Shaping an antibody against an HNH nuclease domain

The binder covers a patch of an HNH nuclease domain-containing protein where loops run alongside helices, presenting hydrophobic side chains, charged groups and exposed backbone. The binder is an antibody Fv with a heavy and a light chain, each numbered sequentially.

Target sequence: MAKSRRAKACDISQAVKAKVWERDQHRCIFCGSAVNVMPNAHVVPASDGGMGIEENIITACTRLAENDCHFRFDNGTKEERAAMYAQARAHLKQFYPNLENIEVRYKKYRF

Starting antibody: VH: QVQLKQSGPGLVQPGGSLSITCTVSGFSLTQNNVHWVRQSPGKGLEWLGVILFFGGKSYNTPFTSRLSINKDNSKSQVFFKMNSLQSNDTAIYYCARMDFFKLEPEQYWGQGTLVTVSA VL: DIQMTQSPVILSVSPGERVSFSCRASQSISSFLHWYQQRTNGSPRLLIKYASELESGIPSRFSGSGSGTDFTLSINSVESEDIADYYCQQFYTKRATFGAGTKLELK

Co-folded model of the target and the binder:
Amino acid sequence: MAKSRRAKACDISQAVKAKVWERDQHRCIFCGSAVNVMPNAHVVPASDGGMGIEENIITACTRLAENDCHFRFDNGTKEERAAMYAQARAHLKQFYPNLENIEVRYKKYRF
Amino acid sequence: QVQLKQSGPGLVQPGGSLSITCTVSGFSLTQNNVHWVRQSPGKGLEWLGVILFFGGKSYNTPFTSRLSINKDNSKSQVFFKMNSLQSNDTAIYYCARMDFFKLEPEQYWGQGTLVTVSA
Amino acid sequence: DIQMTQSPVILSVSPGERVSFSCRASQSISSFLHWYQQRTNGSPRLLIKYASELESGIPSRFSGSGSGTDFTLSINSVESEDIADYYCQQFYTKRATFGAGTKLELK
């Protein structure tokens, strides 16, 4: 099956991954690990329409890392996710001062 | 004003347990990590572990079997517990806030807790 | 864990001399290294951030250099207040391990 327009909008391009990687200094923004990390974590989840744009993507450590922050960010306890979401937003706000005005969710119709 | 205050000194028998409470003020444990470091005459400064703002933990490898770090965010307290102490565990134990990942990193250290393990 | 090796164990110098402290990492840590001073009965004091950035309030006679695996802390002209133990710490990983330290003493 071909990917829908929504699924494509939520995918992360190599260009976006490269920007995110350099922005985050090659480290997990949550635990600081520089080992077993990927610039591929959606702040607004892809399942909720979160687009693969740099204003919605952060670097997080993988399941091979001690804290598995990407997994915790997506699937952790309510308290854990709330703390991590707040940190992710604060992190992105440093680089995108107008973050509150940036639409990060896929919209079917553009104006 | 950022402060980290540690519970007082301890005398521990060999094989015994150590518990230190680090009470923080001027910052939130839901936004900041707390590290534990000890200093002994033979080894100098030795990083022991960290509890992360979201609750994640990491321990220095030699200590993983006998060290436990926990916290209570609402009470602004971090709890350090180490079991099976021996004489070479005699040291000053510190809790510290170390900002490694901020644009303007800052460090704040507790006053230290002297722990003596006597035979 | 990343091992940090400091040398020498003790440095003995005369006041006014230049002194250098060595720190070597067991793998590349880029420039993610801090230098600390600790005087007798004091808590550790941050001197140099990111291998080379002087911390606010630290005298300009202190400097740091290096990247990768080999790092150097230098004091251009040692003063009596510089008598202390000096530590490097890597933070390339969250297991932010220290070197064993170098003691600076005056002749």
């Amino acid at each position: 099956m071909a990917k829908s327009r929504r699924a494509k909008a939520c995918d992360i391009s190599q260009a976006v991954k490269a920007k995110v990687w350099e922005r985050d200094q090659h480290r997990c923004i949550f635990c600081g690990s520089a080992v077993n990390v990927m610039p591929n974590a959606h702040v607004v989840p892809a399942s909720d329409g979160g687009m693969g744009i740099e204003e919605n993507i952060i670097t997080a450590c993988t399941r091979l890392a001690e804290n598995d922050c990407h997994f915790r960010f997506d699937n952790g306890t309510k308290e854990e996710r709330a703390a991590m979401y707040a940190q992710a937003r604060a992190h992105l706000k440093q680089f995108y001062p107008n973050l509150e005005n940036i639409e990060v969710r896929y919209k079917k119709y553009r104006f | 004003q950022v402060q980290l205050k540690q519970s007082g000194p301890g005398l521990v028998q060999p094989g015994g347990s150590l518990s230190i409470t680090c009470t923080v003020s001027g910052f939130s444990l839901t936004q900041n990590n707390v590290h534990w470091v000890r200093q002994s005459p033979g080894k100098g400064l030795e990083w022991l572990g960290v509890i992360l703002f979201f609750g994640g933990k990491s321990y220095n490898t030699p200590f993983t079997s006998r060290l436990s770090i926990n916290k209570d965010n609402s009470k602004s307290q971090v709890f350090f517990k180490m079991n099976s102490l021996q004489s070479n565990d005699t040291a000053i134990y510190y809790c510290a806030r170390m900002d490694f990942f901020k644009l303007e990193p800052e460090q704040y250290w507790g006053q230290g807790t002297l722990v003596t393990v006597s035979a | 864990d990343i091992q940090m090796t400091q040398s020498p164990v003790i440095l003995s110098v005369s006041p006014g001399e230049r002194v250098s402290f060595s720190c070597r990492a067991s793998q590349s840590i880029s420039s993610f290294l801090h230098w600390y001073q600790q005087r007798t009965n004091g808590s550790p004091r941050l001197l140099i951030k990111y291998a080379s950035e002087l911390e606010s309030g630290i005298p300009s006679r202190f400097s740091g250099s290096g990247s990768g695996t080999d790092f150097t802390l230098s004091i251009n002209s040692v003063e009596s207040e510089d008598i202390a133990d000096y530590y490097c710490q890597q933070f390339y990983t969250k297991r932010a391990t220290f070197g064993a330290g170098t003691k600076l003493e005056l002749k």

No experiment stands behind these structures or binding outcomes; all are predictions. Each trial edits the best design so far, called the reference, and is compared with it.

Trial 1. Heavy Leu52Ser + Phe53His changes neighbours in CDR-H2. Leu52 rests on target Cys31, and Phe53 lies against target Phe30, Ala83, Met84 and Gln87. The predicted outcome is a large loss of binding, with no reliable bound structure. Both replacements are smaller and more polar, which probably suits this largely hydrophobic surface poorly, though their effects cannot be separated. The reference stays.

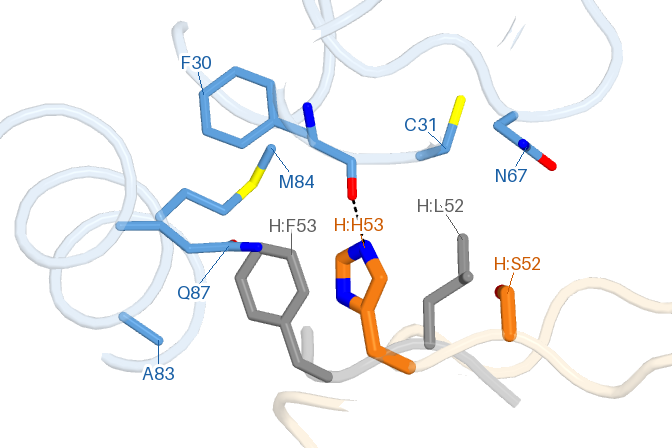
Heavy Leu52Ser + Phe53His near target Phe30, Cys31 and Met84, with old side chains gray, new ones orange and target residues blue. Here and below, any dashes link polar atoms that lie close in one sampled model; only those that persist from model to model count as bonds in the text.

Trial 2. Heavy Phe53Met + light Tyr92Met replaces the same phenylalanine and a CDR-L3 tyrosine that contacts target Ala34 and hydrogen-bonds to Arg27 through backbone. Computed for this pair: much weaker binding, and no dependable placement on the target. Methionine is hydrophobic but flexible, so a rigid ring may matter at one or both sites. Neither edit is kept.

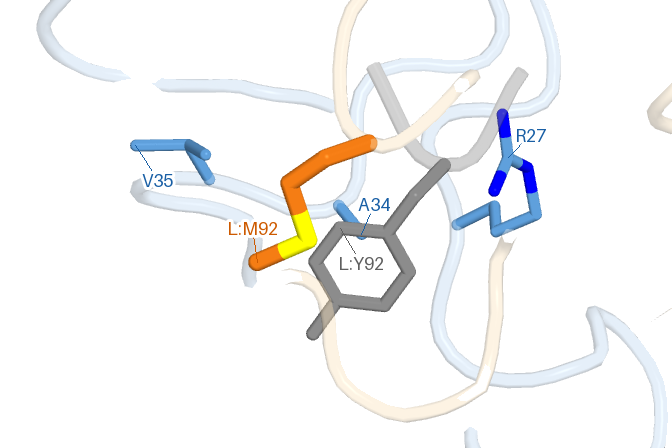
Light Tyr92Met beside target Arg27, Ala34 and Val35.

Trial 3. Light Thr93Ser alters a CDR-L3 residue with no consistent target contact. Compared with the reference, it produces equivalent predicted binding. Serine makes no lasting contact either, so the missing methyl group seems unimportant. Thr93 stays.

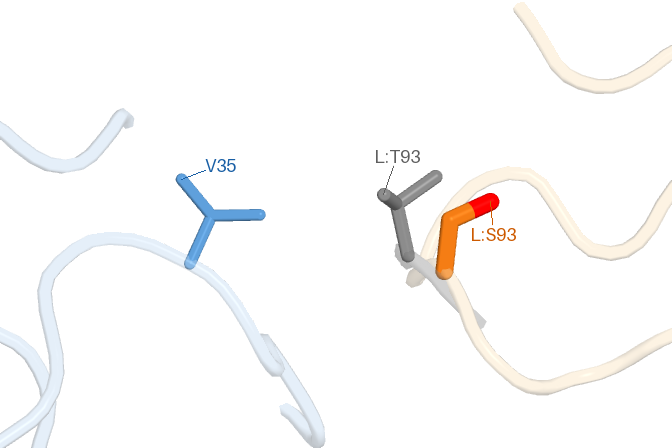
Light Thr93Ser with target Val35.

Trial 4. Heavy Leu103His changes a CDR-H3 residue that just grazes target Gln94. When it is introduced, predicted binding holds steady. Histidine finds no stable partner, and heavy Phe101 loses its contact with target Gly32. Leucine apparently contributes little that could be lost, and the edit is set aside.

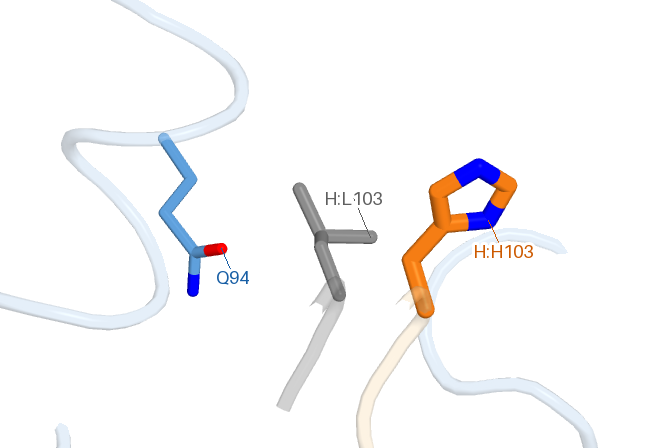
Heavy Leu103His near target Gln94.

Trial 5. Heavy Ser58Lys + Phe101Trp replaces a CDR-H2 serine hydrogen-bonded to target Glu66 and a CDR-H3 ring lying on target Arg27, Cys31 and Gly32. In this binder, the pair reduces predicted binding. Lys58 settles on Cys31 without pairing with Glu66, while Trp101 keeps Cys31 and Gly32 but leaves Arg27. Heavy Phe54 also slips off target Phe30 and Asn67. New contacts elsewhere apparently fail to compensate for the bulkier side chains, and both edits are dropped.

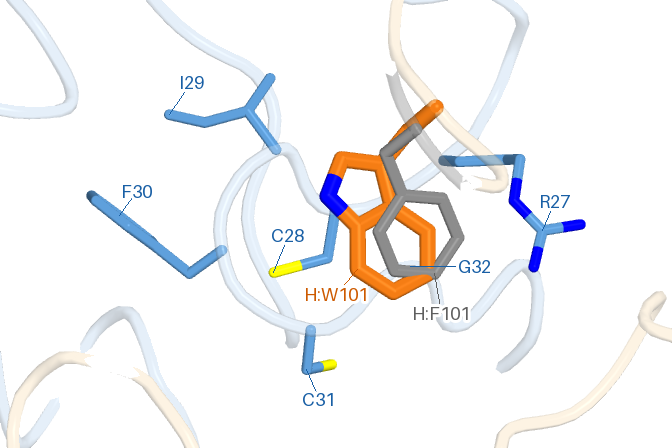
Heavy Phe101Trp along the target loop from Arg27 to Gly32.

Trial 6. Heavy Leu103Gly + light Phe32Tyr edits two marginal contacts: Leu103 brushes target Gln94, and Phe32, in CDR-L1, brushes target Gln25 and Arg27. The predicted outcome is a loss of binding. Tyr32 now leans on Arg27, while Gly103 has no regular contact. Glycine might loosen CDR-H3, but the contacts alone do not explain the result. The reference is unchanged.

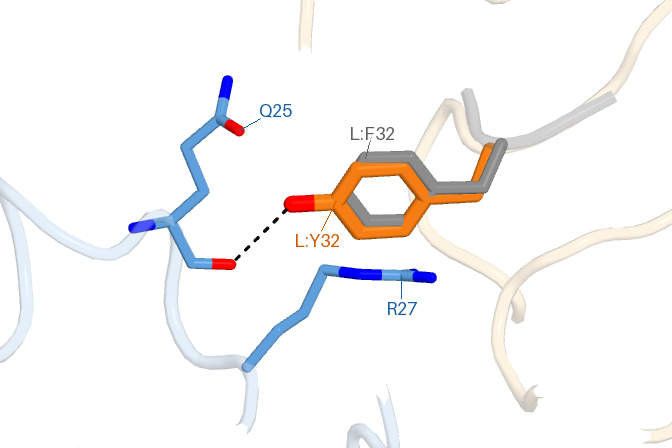
Light Phe32Tyr beside target Gln25 and Arg27.

Trial 7. Light Lys94Asn removes a CDR-L3 lysine that lies against target Cys31 and Glu66 and forms a salt bridge with the latter. Computed for this edit: tighter binding. Asn94 only skims Cys31, Ser33, Glu66 and Asn67, and heavy Phe54 loses target Asn67, so added contacts do not account for the gain. Light Arg95 already pairs with Glu66, and a second long, charged side chain may cost more to accommodate than it returns. This design becomes the reference.

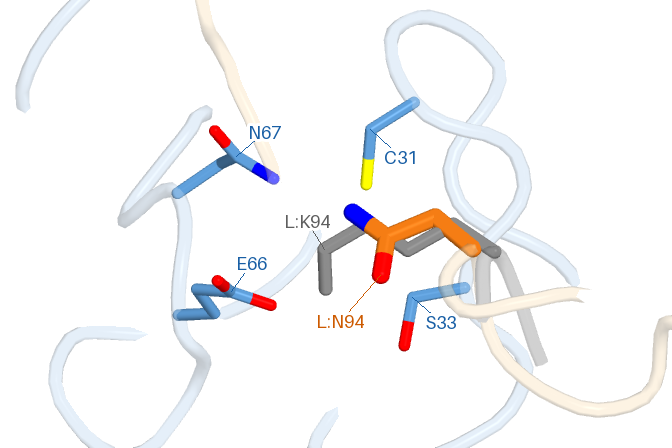
Light Lys94Asn among target Cys31, Ser33, Glu66 and Asn67.

Trial 8. Heavy Phe54Tyr + Gly56Ala enlarges two CDR-H2 residues. Phe54 sits against target Phe30, Cys69, Arg72 and Met84, while Gly56 lightly meets Asn67 and Arg72. Against the reference, the pair produces equivalent modelled binding. Tyr54 trades Phe30 for target Glu80, Ala56 remains peripheral, and light Phe32 gains target Ala34. The site seems to tolerate these small additions without rewarding them, and neither is retained.

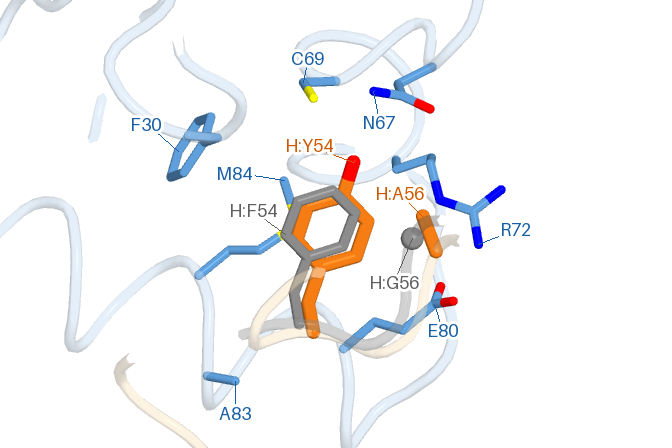
Heavy Phe54Tyr + Gly56Ala near target Phe30, Asn67, Cys69, Arg72, Glu80 and Met84.

Trial 9. Heavy Phe53Arg replaces the ring that meets target Phe30, Ala83, Met84 and Gln87. With it introduced, predicted binding declines sharply, and no trustworthy complex emerges. This single edit isolates position 53. Arginine probably cannot reproduce the ring's fit, and burying its charge among nonpolar groups would be costly. Phe53 stays.

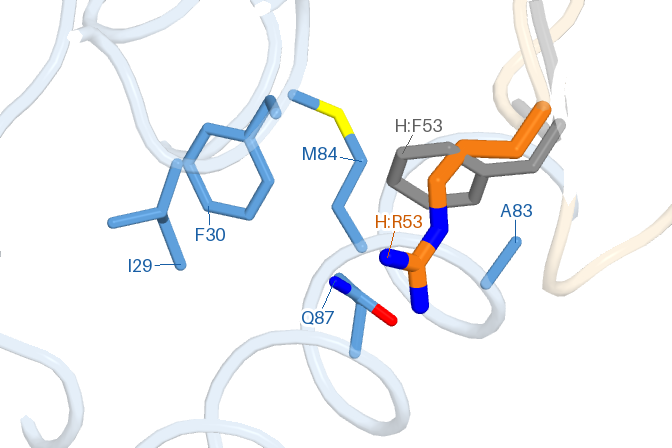
Heavy Phe53Arg, overlaid on the reference pose, near target Phe30, Ala83, Met84 and Gln87.

Trial 10. Heavy Gly56Tyr + light Tyr92Phe adds one ring and trims a hydroxyl from another. Gly56 grazes target Asn67 and Arg72, while Tyr92 now covers target Ala34 and Val35, sharing a backbone hydrogen bond with Ala34. The pair greatly reduces predicted binding and leaves the pose uncertain. A ring may not fit at 56, where alanine appears tolerated, but the lost hydroxyl could also matter. Both are discarded.

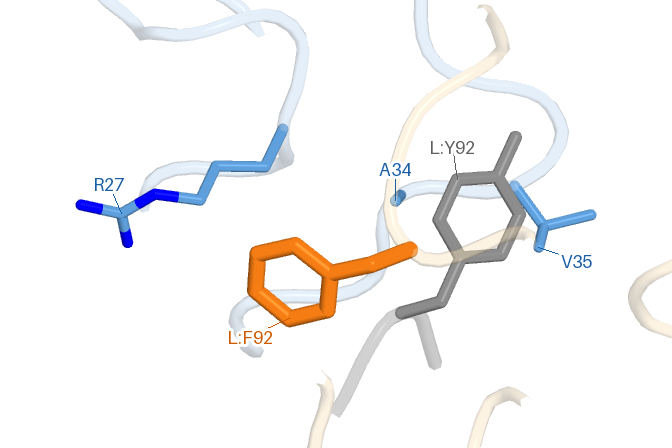
Light Tyr92Phe beside target Arg27, Ala34 and Val35.

Trial 11. Light Asn94Gln lengthens the amide that skims target Cys31, Ser33, Glu66 and Asn67. The predicted outcome is no real change in binding. Gln94 hydrogen-bonds to Glu66 without evident benefit, which suggests that being neutral and shorter than lysine matters more than exact reach. Asn94 remains.

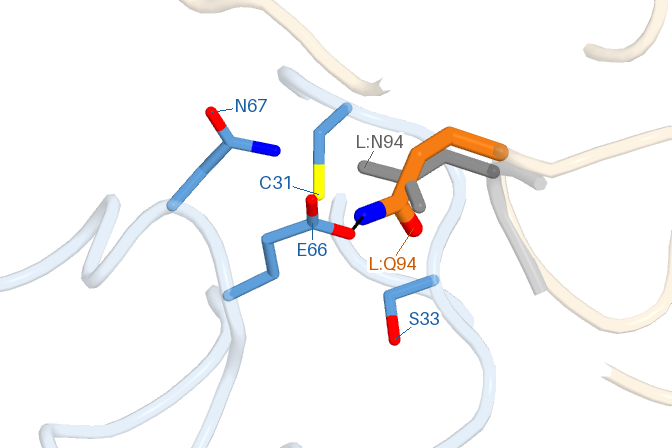
Light Asn94Gln among target Cys31, Ser33, Glu66 and Asn67.

Trial 12. Heavy Ser58Asp replaces the hydroxyl that hydrogen-bonds to target Glu66. Computed for this edit: far weaker binding, with no credible bound arrangement. Aspartate normally cannot donate that bond, and its negative charge probably repels the glutamate. Together with trial 5, this points to a preference for a small neutral donor. Ser58 is kept.

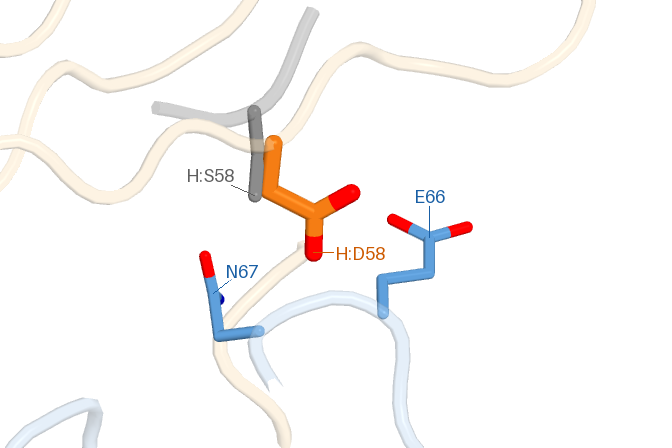
Heavy Ser58Asp near target Glu66 and Asn67.

Trial 13. Heavy Phe53Asp + Ser58Ala removes both the ring on target Phe30, Ala83, Met84 and Gln87 and the hydroxyl bonded to Glu66. Relative to the reference, it produces much looser predicted binding, and the complex cannot be modelled with confidence. An acid on the hydrophobic patch could be enough to explain this, so alanine's own effect is unknown. The reference stands.

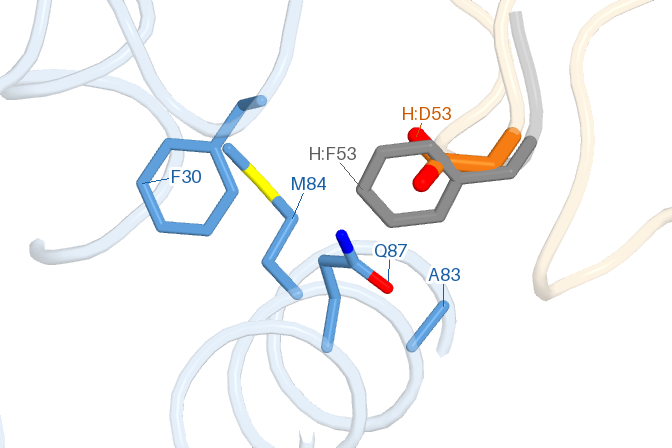
Heavy Phe53Asp, overlaid on the reference pose, near target Phe30, Ala83, Met84 and Gln87.

Trial 14. Heavy Leu52Tyr changes the leucine resting on target Cys31. When it is introduced, predicted binding improves. Tyr52 keeps that contact, hydrogen-bonds to the Cys31 backbone and extends to target Asn67. Heavy Phe54 regains Asn67, although light Tyr92 loses its backbone bond with target Ala34. Tyrosine likely suits the spot because its ring spans two target loops while its hydroxyl can serve their polar groups. The edit joins the reference.

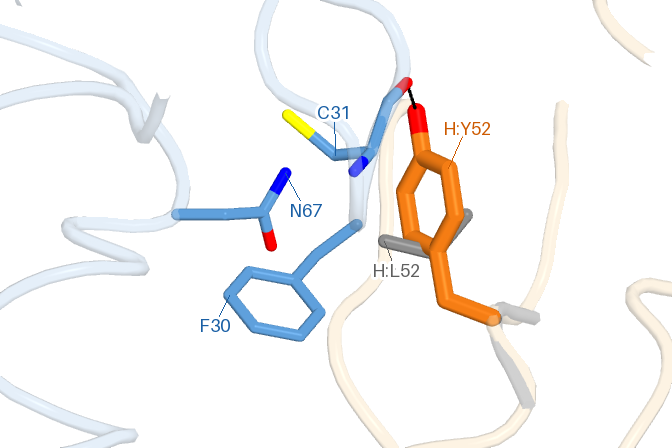
Heavy Leu52Tyr beside target Phe30, Cys31 and Asn67.

Trial 15. Heavy Leu103Phe + light Phe91Asp edits a residue in each CDR3. At this stage, Leu103 only grazes target Gln94, and Phe91 only grazes target Arg27. In this binder, the pair strongly boosts predicted binding. Phe103 lies against Gln94, and Asp91 holds Arg27 with a salt bridge and a backbone hydrogen bond. Heavy Gln31, Tyr52 and Phe101 gain interactions with target Gln87, Asn67 and Ile29 respectively. Heavy Phe54 gives up target Phe30 and Asn67, and heavy Asn73 loses a bond to target Glu79. Charge pairing and a broader packing surface are both plausible causes, and neither edit is tested alone. Both enter the reference.

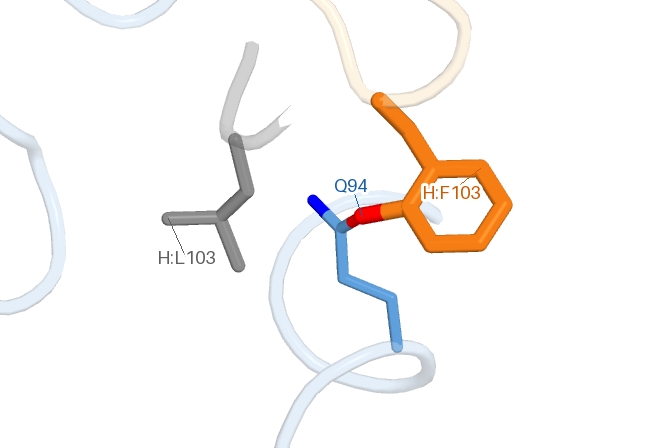
Heavy Leu103Phe near target Gln94, with the unedited binder overlaid on the variant's pose.

Trial 16. Light Arg95Leu removes a CDR-L3 salt bridge to target Glu66. The predicted outcome is no real change in binding. Leu95 hardly reaches Glu66, and light Asn94 loses its packing on target Cys31. The bridge seems dispensable, perhaps because heavy Ser58 still engages the glutamate. The reference keeps Arg95.

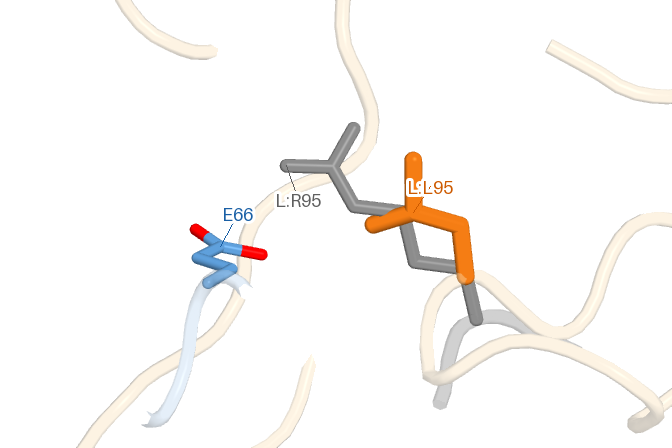
Light Arg95Leu near target Glu66.

Trial 17. Light Tyr50His replaces a CDR-L2 tyrosine hydrogen-bonded to target Arg27. Computed for this edit: essentially unaltered binding. His50 makes only glancing contact with Arg27. With light Asp91 holding that arginine, the tyrosine's bond may be redundant. Tyr50 stays.

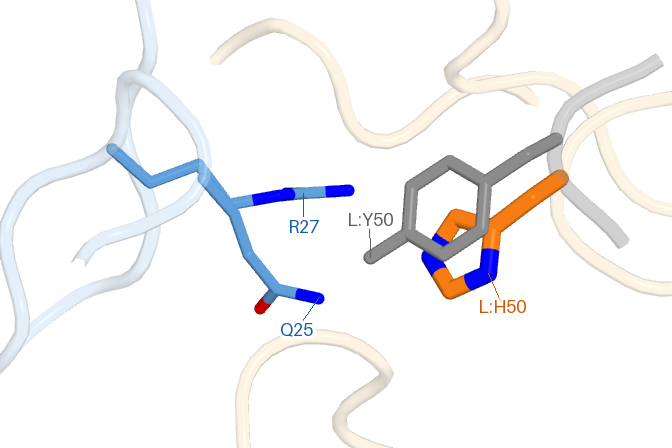
Light Tyr50His beside target Gln25 and Arg27.

Trial 18. Heavy Phe54His changes the ring now seated on target Cys69, Arg72 and Met84. Compared with the reference, it produces looser predicted binding. His54 keeps Arg72 and Met84 but loses Cys69, while heavy Ser58 gains a hydrogen bond to target Asn67. The smaller, more polar ring probably fills this site less well than phenylalanine or tyrosine. The edit is not adopted.

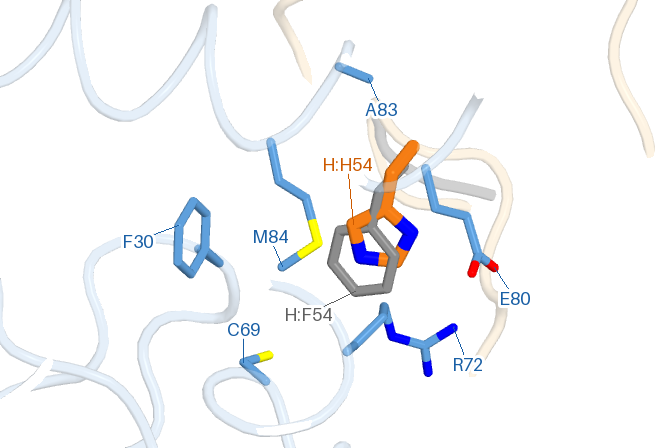
Heavy Phe54His near target Phe30, Cys69, Arg72 and Met84.

The best design overall comes from trial 15 and carries heavy Leu52Tyr + Leu103Phe and light Phe91Asp + Lys94Asn. It is predicted to bind far better than the starting antibody, with a confidently modelled interface.

Final antibody: VH: QVQLKQSGPGLVQPGGSLSITCTVSGFSLTQNNVHWVRQSPGKGLEWLGVIYFFGGKSYNTPFTSRLSINKDNSKSQVFFKMNSLQSNDTAIYYCARMDFFKFEPEQYWGQGTLVTVSA VL: DIQMTQSPVILSVSPGERVSFSCRASQSISSFLHWYQQRTNGSPRLLIKYASELESGIPSRFSGSGSGTDFTLSINSVESEDIADYYCQQDYTNRATFGAGTKLELK

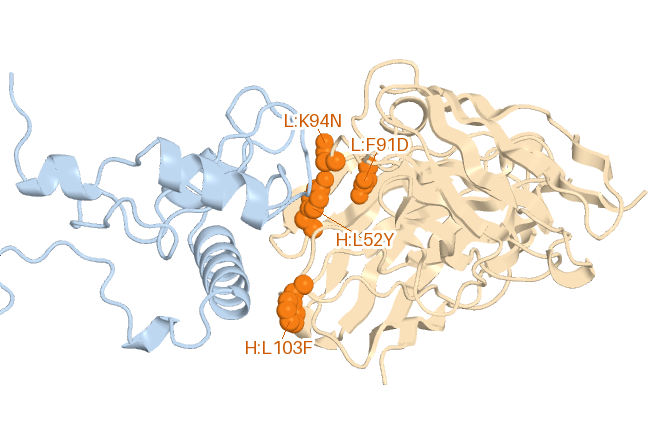
The final complex, with the target pale blue, the binder pale orange and side chains that differ from the start as orange spheres.

For this target, the predictions favor an aromatic core in heavy CDR-H2: tyrosine at 52 across target Cys31 and Asn67, phenylalanine at 53 on the patch around target Phe30 and Met84, and phenylalanine or perhaps tyrosine at 54 against target Cys69 and Arg72. Heavy Phe101 and light Tyr92 cover the target loop from Arg27 to Val35, although neither is tested alone. An acid at light 91 facing target Arg27 and a phenylalanine at heavy 103 facing target Gln94 are favored as a pair.

Around target Glu66, the predictions favor neutral polar partners, namely serine at heavy 58 and an amide at light 94, while light 50, 93 and 95 each tolerate the substitution tried. They argue against charge at heavy 53, an acid at heavy 58, histidine at heavy 54 and lysine at light 94. Less certainly, they also discourage a bulky side chain at heavy 56 and a small polar one at heavy 52.